# Minibinder design against a bacterial cytotoxin

Target sequence: MISRNFIIPKSIQKKLKKFPKEIRAKFYWALGILLKNPSYPSLRHKKIESSEDLWEFSITMNYRAVYKLLNENTVLITNIGTHDIL

Starting binder: ERRRERRFFEFAYNIGEIAYLFAGGDPEDFNEFKRKLRRATSPEEREEIFKEALRKLRRELLNDEDDRFVIDMIDDVLDVLDEQGFDKLFEFQ

Predicted complex (target, then binder):
């Protein structure tokens, strides 16, 4: 059962619309997995060591997302993009 | 085939949970959706059940700022399924 909230800022929503729709569908799927089980292997979920509250996960082999965990209950997406740009 | 079926259920449940979590839908509607998926006997029937559930929820959403992400998600998923089918989306995993 999903017990966490999420926030997708307008700037991230606009960025997401620039991706192919197949990648957008994969993002929605990956987000659902993240909200239930961040340890799911295909997410390659990891903490960004330069920050206490930034995490990243895979959408596909090439696309990744970064989020901040607010008050331990809310996922705030802070960036999405290809592996090379992030 | 069993791997494909499992991935379909994972996809459908994930999208459904996001949609009902943020659209404020009736929890019993989501439970009925899950029951229909489990009772279906073919991949084609399951895909149609999923698309119809998304269309029903889409009709209930307002086109305001609060629903925009969920509306876009539903539209994107329906477009991909209608144009390419689940198998093509499955190949991007």
């Amino acid at each position: 059962m999903i017990s966490r909230n999420f926030i997708i800022p307008k700037s991230i929503q606009k960025k997401l619309k620039k991706f192919p729709k197949e990648i957008r569908a994969k993002f929605y799927w990956a987000l659902g997995i993240l909200l239930k089980n961040p340890s799911y292997p295909s997410l390659r979920h990891k903490k960004i060591e330069s920050s206490e509250d930034l995490w990243e996960f895979s959408i596909t082999m090439n696309y990744r997302a970064v989020y901040k965990l607010l008050n331990e209950n809310t996922v705030l997406i802070t960036n999405i993009g290809t592996h090379d740009i992030l | 085939e069993r791997r494909r079926e499992r991935r379909f259920f994972e996809f459908a449940y994930n999208i459904g949970e996001i949609a009902y979590l943020f659209a404020g839908g009736d929890p019993e509607d989501f439970n009925e959706f899950k029951r229909k998926l489990r009772r279906a006997t073919s991949p084609e029937e399951r895909e149609e059940i999923f698309k119809e559930a998304l269309r029903k929820l889409r009709r209930e959403l307002l086109n305001d700022e609060d629903d925009r992400f969920v509306i876009d998600m539903i539209d994107d998923v329906l477009d991909v399924l209608d144009e390419q089918g689940f198998d093509k989306l499955f190949e991007f995993q």

All structures here, and the direction of every change in binding, are computed predictions that no experiment has confirmed.

## Contacts around the target's Y28 and F6

Mutant 1 carries Y13→F/I15→L/Q93→N. Binder I15 rests on target Y28, while Y13 and Q93 only graze the target. It ranks far lower than the starting binder, which remains the working design. L15 only brushes target Y28 and W29, and F13 and N93 contribute little, so looser packing at position 15 may be responsible.

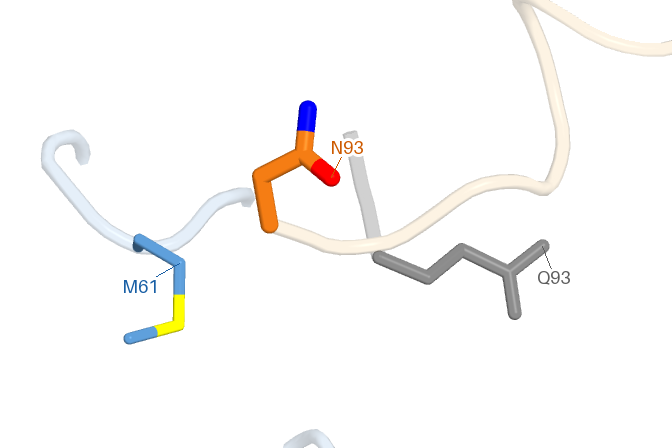
Q93→N near target M61, with the old binder overlaid on the new pose, the old side chain gray, the new one orange and target residues blue. These views use one predicted model apiece and draw its polar contacts as dashes; the text counts only contacts that most of the models share.

Mutant 2, I18→V/F22→L/F69→V, shrinks three side chains that meet target F6. I18 also touches target L31 and G32, and F69 reaches I8, Q13, F27 and Y28. The predicted binding is much weaker. All three replacements touch only F6, probably leaving this hydrophobic surface underfilled.

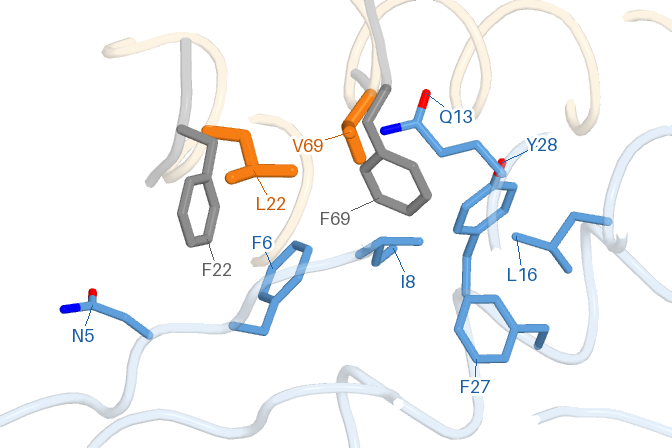
F69→V and F22→L beside target F6, I8, Q13, F27 and Y28.

## The rim near the target's Y40, K17 and K26

In mutant 3, E10→M/E83→Q/L89→W, the original residues supply a hydrogen bond to target Y40, a salt bridge to K21 and packing on A25 and K26, respectively. It is inferior by the score. M10 lies against target W29, I33 and Y40, and W89 adds contact with E22, but these gains apparently do not repay the lost hydrogen bond and salt bridge.

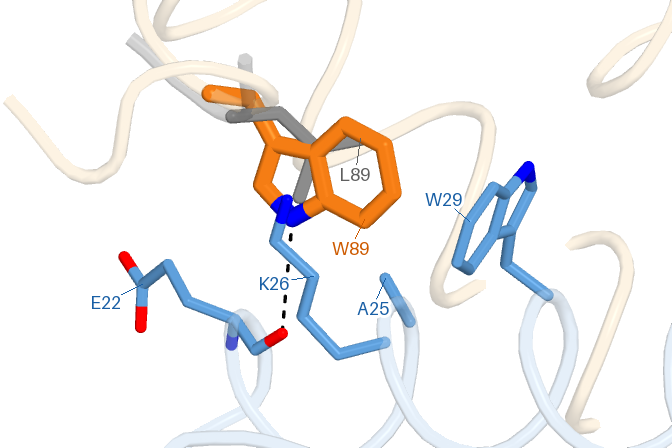
L89→W with target E22, A25, K26 and W29.

Mutant 4, E10→K/I15→M/D72→E, alters the binder's partners for target Y40, Y28 and K17. It ranks much lower. E72 keeps the salt bridge to K17 and M15 covers target Y28 and W29, but K10 on the binder finds no stable partner. That loss may matter, along with binder I18 and F69 slipping off target F6 and F27.

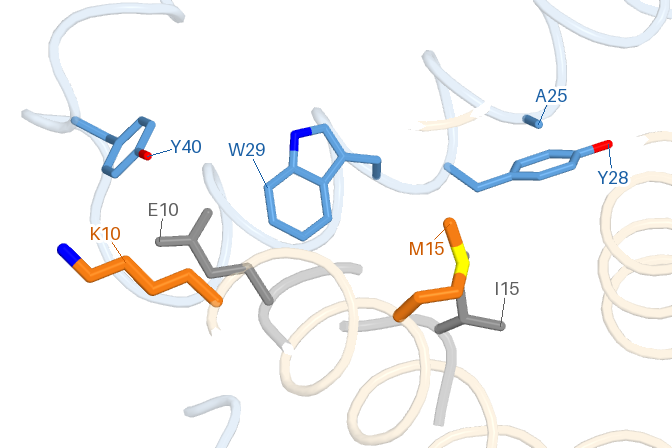
I15→M and E10→K near target A25, Y28, W29 and Y40.

Mutant 5 is F11→Y/F22→Y/D72→M, where the phenylalanines sit on target W29 and F6 and the aspartate pairs with K17. It ranks about level with the working design and is not adopted. Both tyrosines preserve the ring packing, and Y11 adds a hydrogen bond to the target's A25 backbone. M72 lies along target Q13, L16 and K17, perhaps offsetting the missing salt bridge.

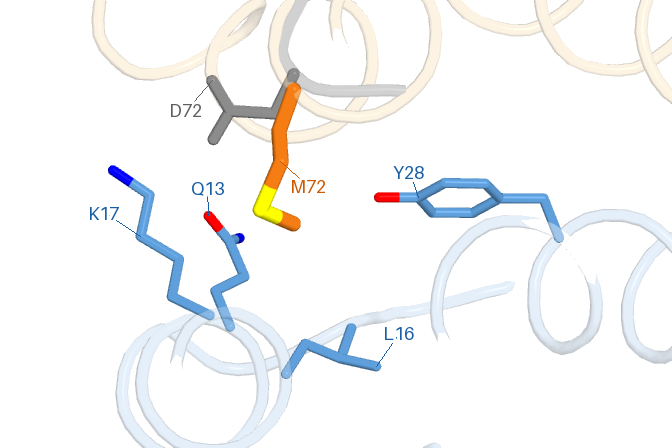
D72→M among target Q13, L16, K17 and Y28.

Mutant 6, E10→L/I15→V/L89→F, replaces residues touching target Y40, Y28 and the A25–K26 pair. It is predicted to impair binding. L10 packs against Y40 but cannot hydrogen-bond to it, V15 trades Y28 for W29, and F89 keeps its packing without the backbone bond to K26. Binder F69 also leaves target F6 and F27, so several losses could contribute.

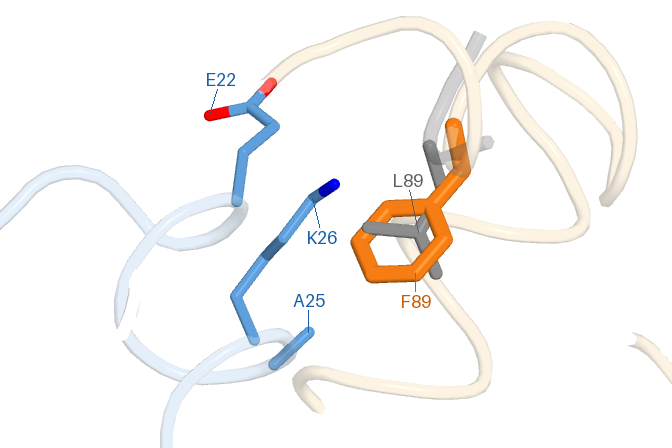
L89→F beside target E22, A25 and K26.

## Helix 1 along the target's W29 and G32

Mutant 7 combines N14→A/E17→A/F92→D. N14 lies over target W29 and G32, hydrogen-bonding to the W29 backbone and K36. E17 touches target I2 and pairs with K36, while F92 rests on E22 and K26. This mutant ranks higher and becomes the working design. The alanines keep the packing but drop the polar bonds, and D92 retains only a backbone bond to K26. Binder R7 and F86 now reach target W29, and F69 reaches L31. A small residue opposite G32 may let the helices settle closer, though the three substitutions are not tested separately.

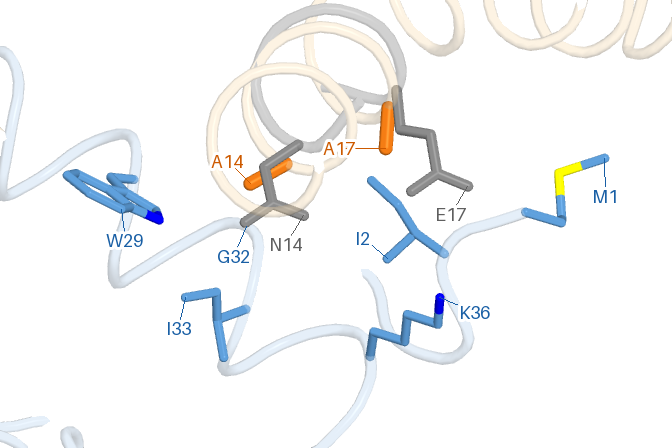
N14→A and E17→A facing target I2, W29, G32, I33 and K36.

Mutant 8 adds E10→Y/D72→F/Q93→E. E10 bonds to target Y40, D72 pairs with K17, and Q93 has no lasting contact. By the score it is far inferior. The new rings pack on the target without those polar bonds, although E93 gains a salt bridge to K26. Binder A14 loses W29 and I18 loses L31 and G32, suggesting that the added bulk unseats helix 1.

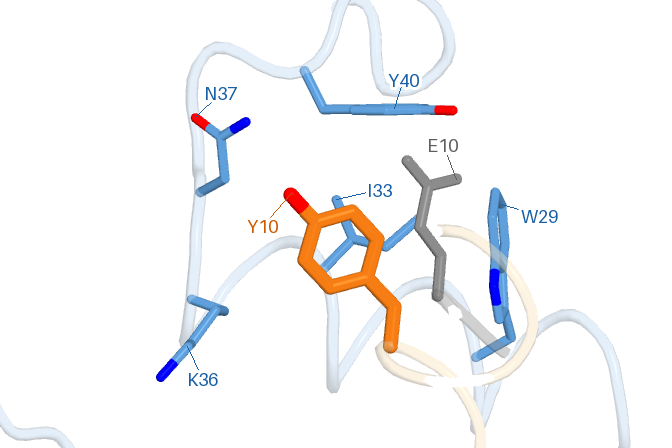
E10→Y near target W29, I33, K36 and Y40.

Mutant 9, F11→W/R68→E/E83→D, changes a ring on target W29 and two residues that at this stage only skim Q13 and K21. It ranks far lower. W11 reaches target A25 as well, and E68 and D83 form salt bridges to K10 and K21. However, binder R7 loses W29 and F69 loses F27 and L31, possibly because the larger ring disturbs the fit.

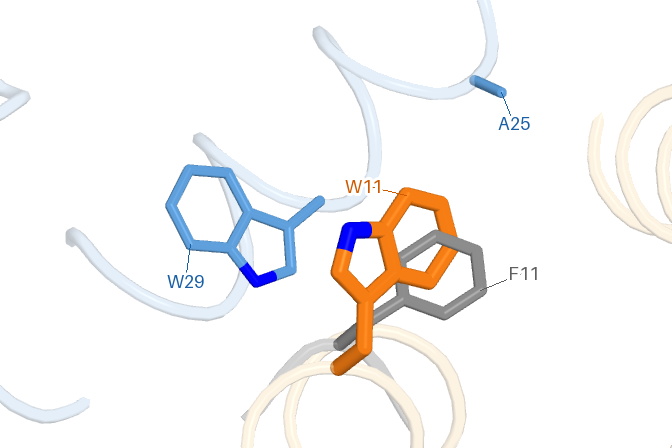
F11→W against target A25 and W29.

## Helix 4 and the neighbouring hydrophobic contacts

Mutant 10 is I18→V/D76→V/Q93→L. I18 covers target F6, L31 and G32, D76 forms a salt bridge with R24 and a hydrogen bond with Y28, and Q93 is free. It is predicted to impair binding severely. V18 falls short of G32, V76 offers only packing, and L93 touches target K26 and W29. Binder D72 takes over the bonds to R24 and Y28, but that seems insufficient with F69 also leaving L31.

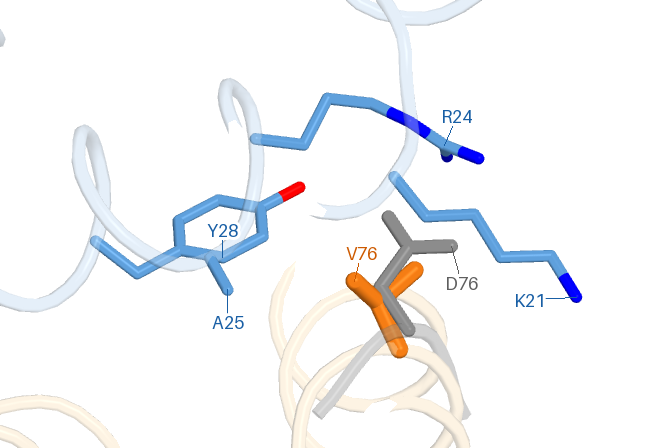
D76→V with target K21, R24, A25 and Y28.

Mutant 11, F11→M/A14→D/M73→Q, affects residues packed on target W29, G32 and Y28. It ranks much lower, and no reliable bound arrangement emerges. With no contacts to inspect, one plausible cause is the cost of burying a charge at 14 and an amide at 73.

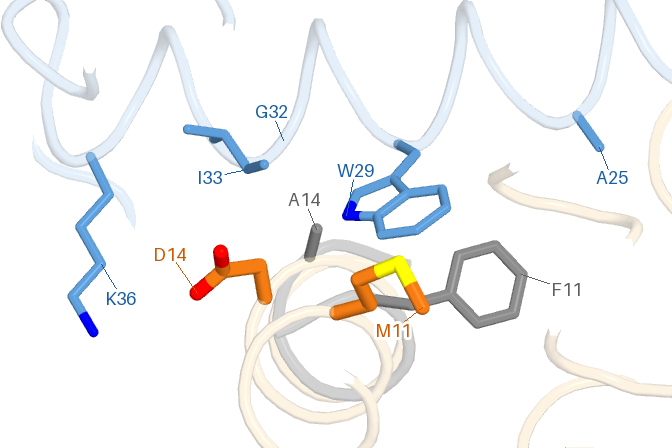
A14→D and F11→M overlaid on the earlier design's pose, near target A25, W29, G32 and I33.

In mutant 12, F11→L/F30→T/F86→W, F11 and F86 both touch target W29, while F30 in helix 2 makes no persistent target contact. The result is greatly inferior by the score. The binder shifts: L11 still meets W29, but R7, A14 and W86 do not, and E10 loses its bond to target Y40. Disrupted packing around W29 is a likely factor, and T30 might also alter the binder's own fold.

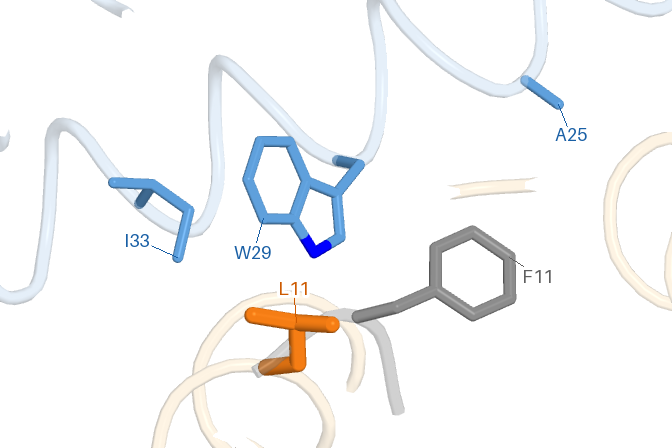
F11→L beside target A25, W29 and I33.

## Charged edges and helix 5

Mutant 13, E65→P/D72→G/K88→F, removes salt bridges to target K10 and K17, along with a lysine that has no regular partner. It ranks lower. F88 gains target E22 and K26, but P65 and G72 hold no contact, and F69 between them loses F27 and L31. Proline and glycine may also destabilize helix 4.

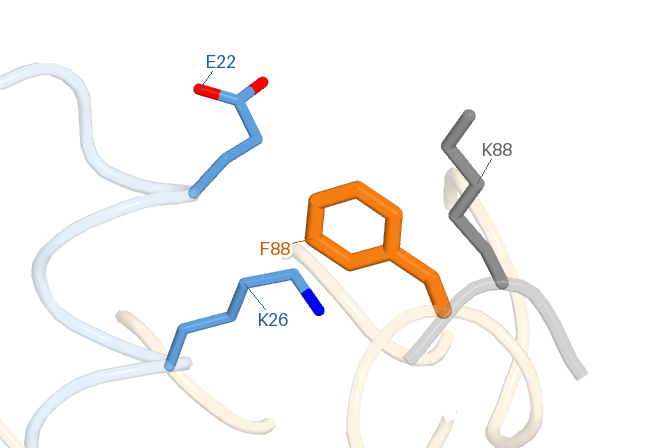
K88→F near target E22 and K26, with the old binder overlaid on the new pose.

Mutant 14 is F30→M/D76→Q/D79→E. F30 stays clear of the target, D76 bonds to target R24 and Y28, and D79 currently pairs with K21. Predicted binding drops sharply, and the binder cannot be placed with confidence. Glutamine cannot form D76's salt bridge, which is a possible cause, as is the change at position 30.

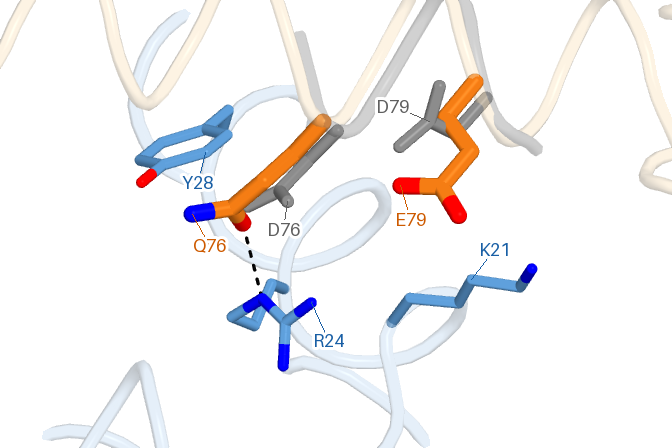
D76→Q and D79→E near target K21, R24 and Y28.

Mutant 15, R7→K/F11→L/E83→A, changes two residues on target W29 and one that grazes K21. It ranks far lower, with no dependable model of the complex. Contacts cannot explain this, but every mutant lacking a ring at position 11 fares badly, hinting that W29 favors an aromatic partner there.

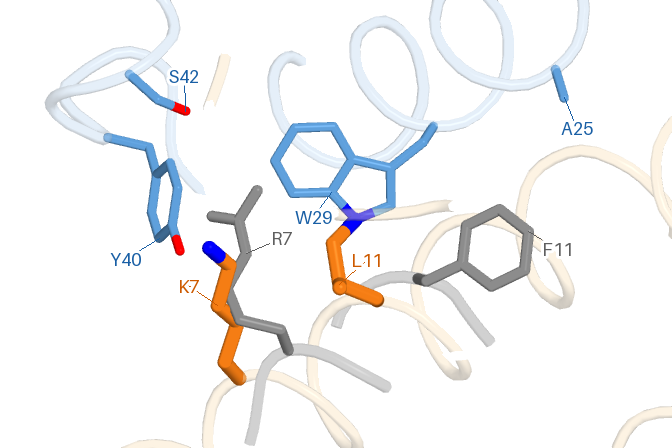
F11→L and R7→K near target A25, W29 and Y40.

Mutant 16 brings R7→L/L89→F/F90→Y. R7 lies on target W29, L89 touches K26, and F90 has no consistent contact. It is superior by the score and becomes the working design. All three new residues pack on W29, and F89 also covers A25 and bonds to K26 through the backbone. Binder E10 gains a hydrogen bond to W29, while D79 releases K21. Fuller enclosure of the tryptophan probably helps, but L89→F also appears in mutant 6, so credit belongs to the combination.

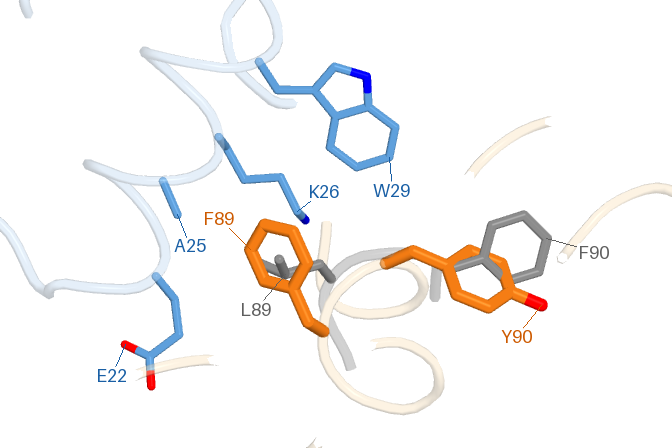
L89→F and F90→Y with target E22, A25, K26 and W29.

Mutant 17 is E10→F/I18→L/Y90→F. E10 now hydrogen-bonds to target W29 and Y40, I18 spans F6, Y28, L31 and G32, and Y90 touches W29. It is predicted to impair binding greatly. The binder moves, leaving F10 and L18 without stable contacts and pulling L7 and A14 off W29, although F90 stays on it. Helix 1 seems to depend on the polar anchor at 10, the isoleucine's shape at 18, or both.

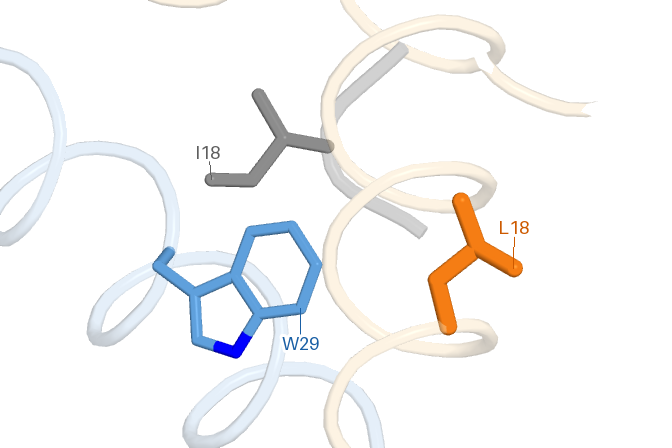
I18→L with target W29, the old binder overlaid on the new pose.

## The whole interface

The best design is mutant 16, which carries R7→L/N14→A/E17→A/L89→F/F90→Y/F92→D. It ranks far higher than the starting binder, and its interface is predicted with confidence.

Final binder: ERRRERLFFEFAYAIGAIAYLFAGGDPEDFNEFKRKLRRATSPEEREEIFKEALRKLRRELLNDEDDRFVIDMIDDVLDVLDEQGFDKFYEDQ

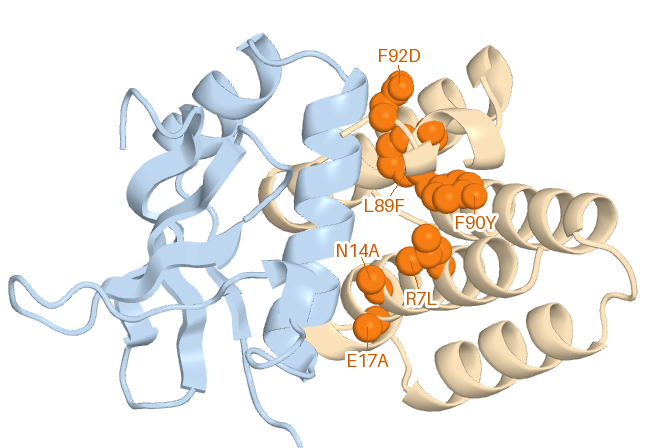
The final complex, with the target pale blue, the binder pale orange and side chains that differ from the start as orange spheres.

The predictions favor a binder that surrounds target W29 with hydrophobic side chains, here L7, F11, F86, F89 and Y90, and keeps a small residue at 14 opposite target G32. Position 11 appears to need phenylalanine or tyrosine. Binder I15, I18, F22, F69 and M73 fill the surface around target F6, F27, Y28 and L31, with isoleucine preferred at 15 and 18 and a large ring at 69.

Acidic residues are favored around this core: E10 for target W29 and Y40, and D76 for R24 and Y28. E65, D72 and E83 pair with target K10, K17 and K21, though methionine at 72 is tolerated in one combination.

Because substitutions come in groups, these preferences are inferences. The predictions argue against replacing E10 or D76, shrinking the hydrophobic core, burying polar groups at 14 or 73, and putting helix breakers in helix 4. New contacts at the edge are not expected to compensate for lost packing in the center.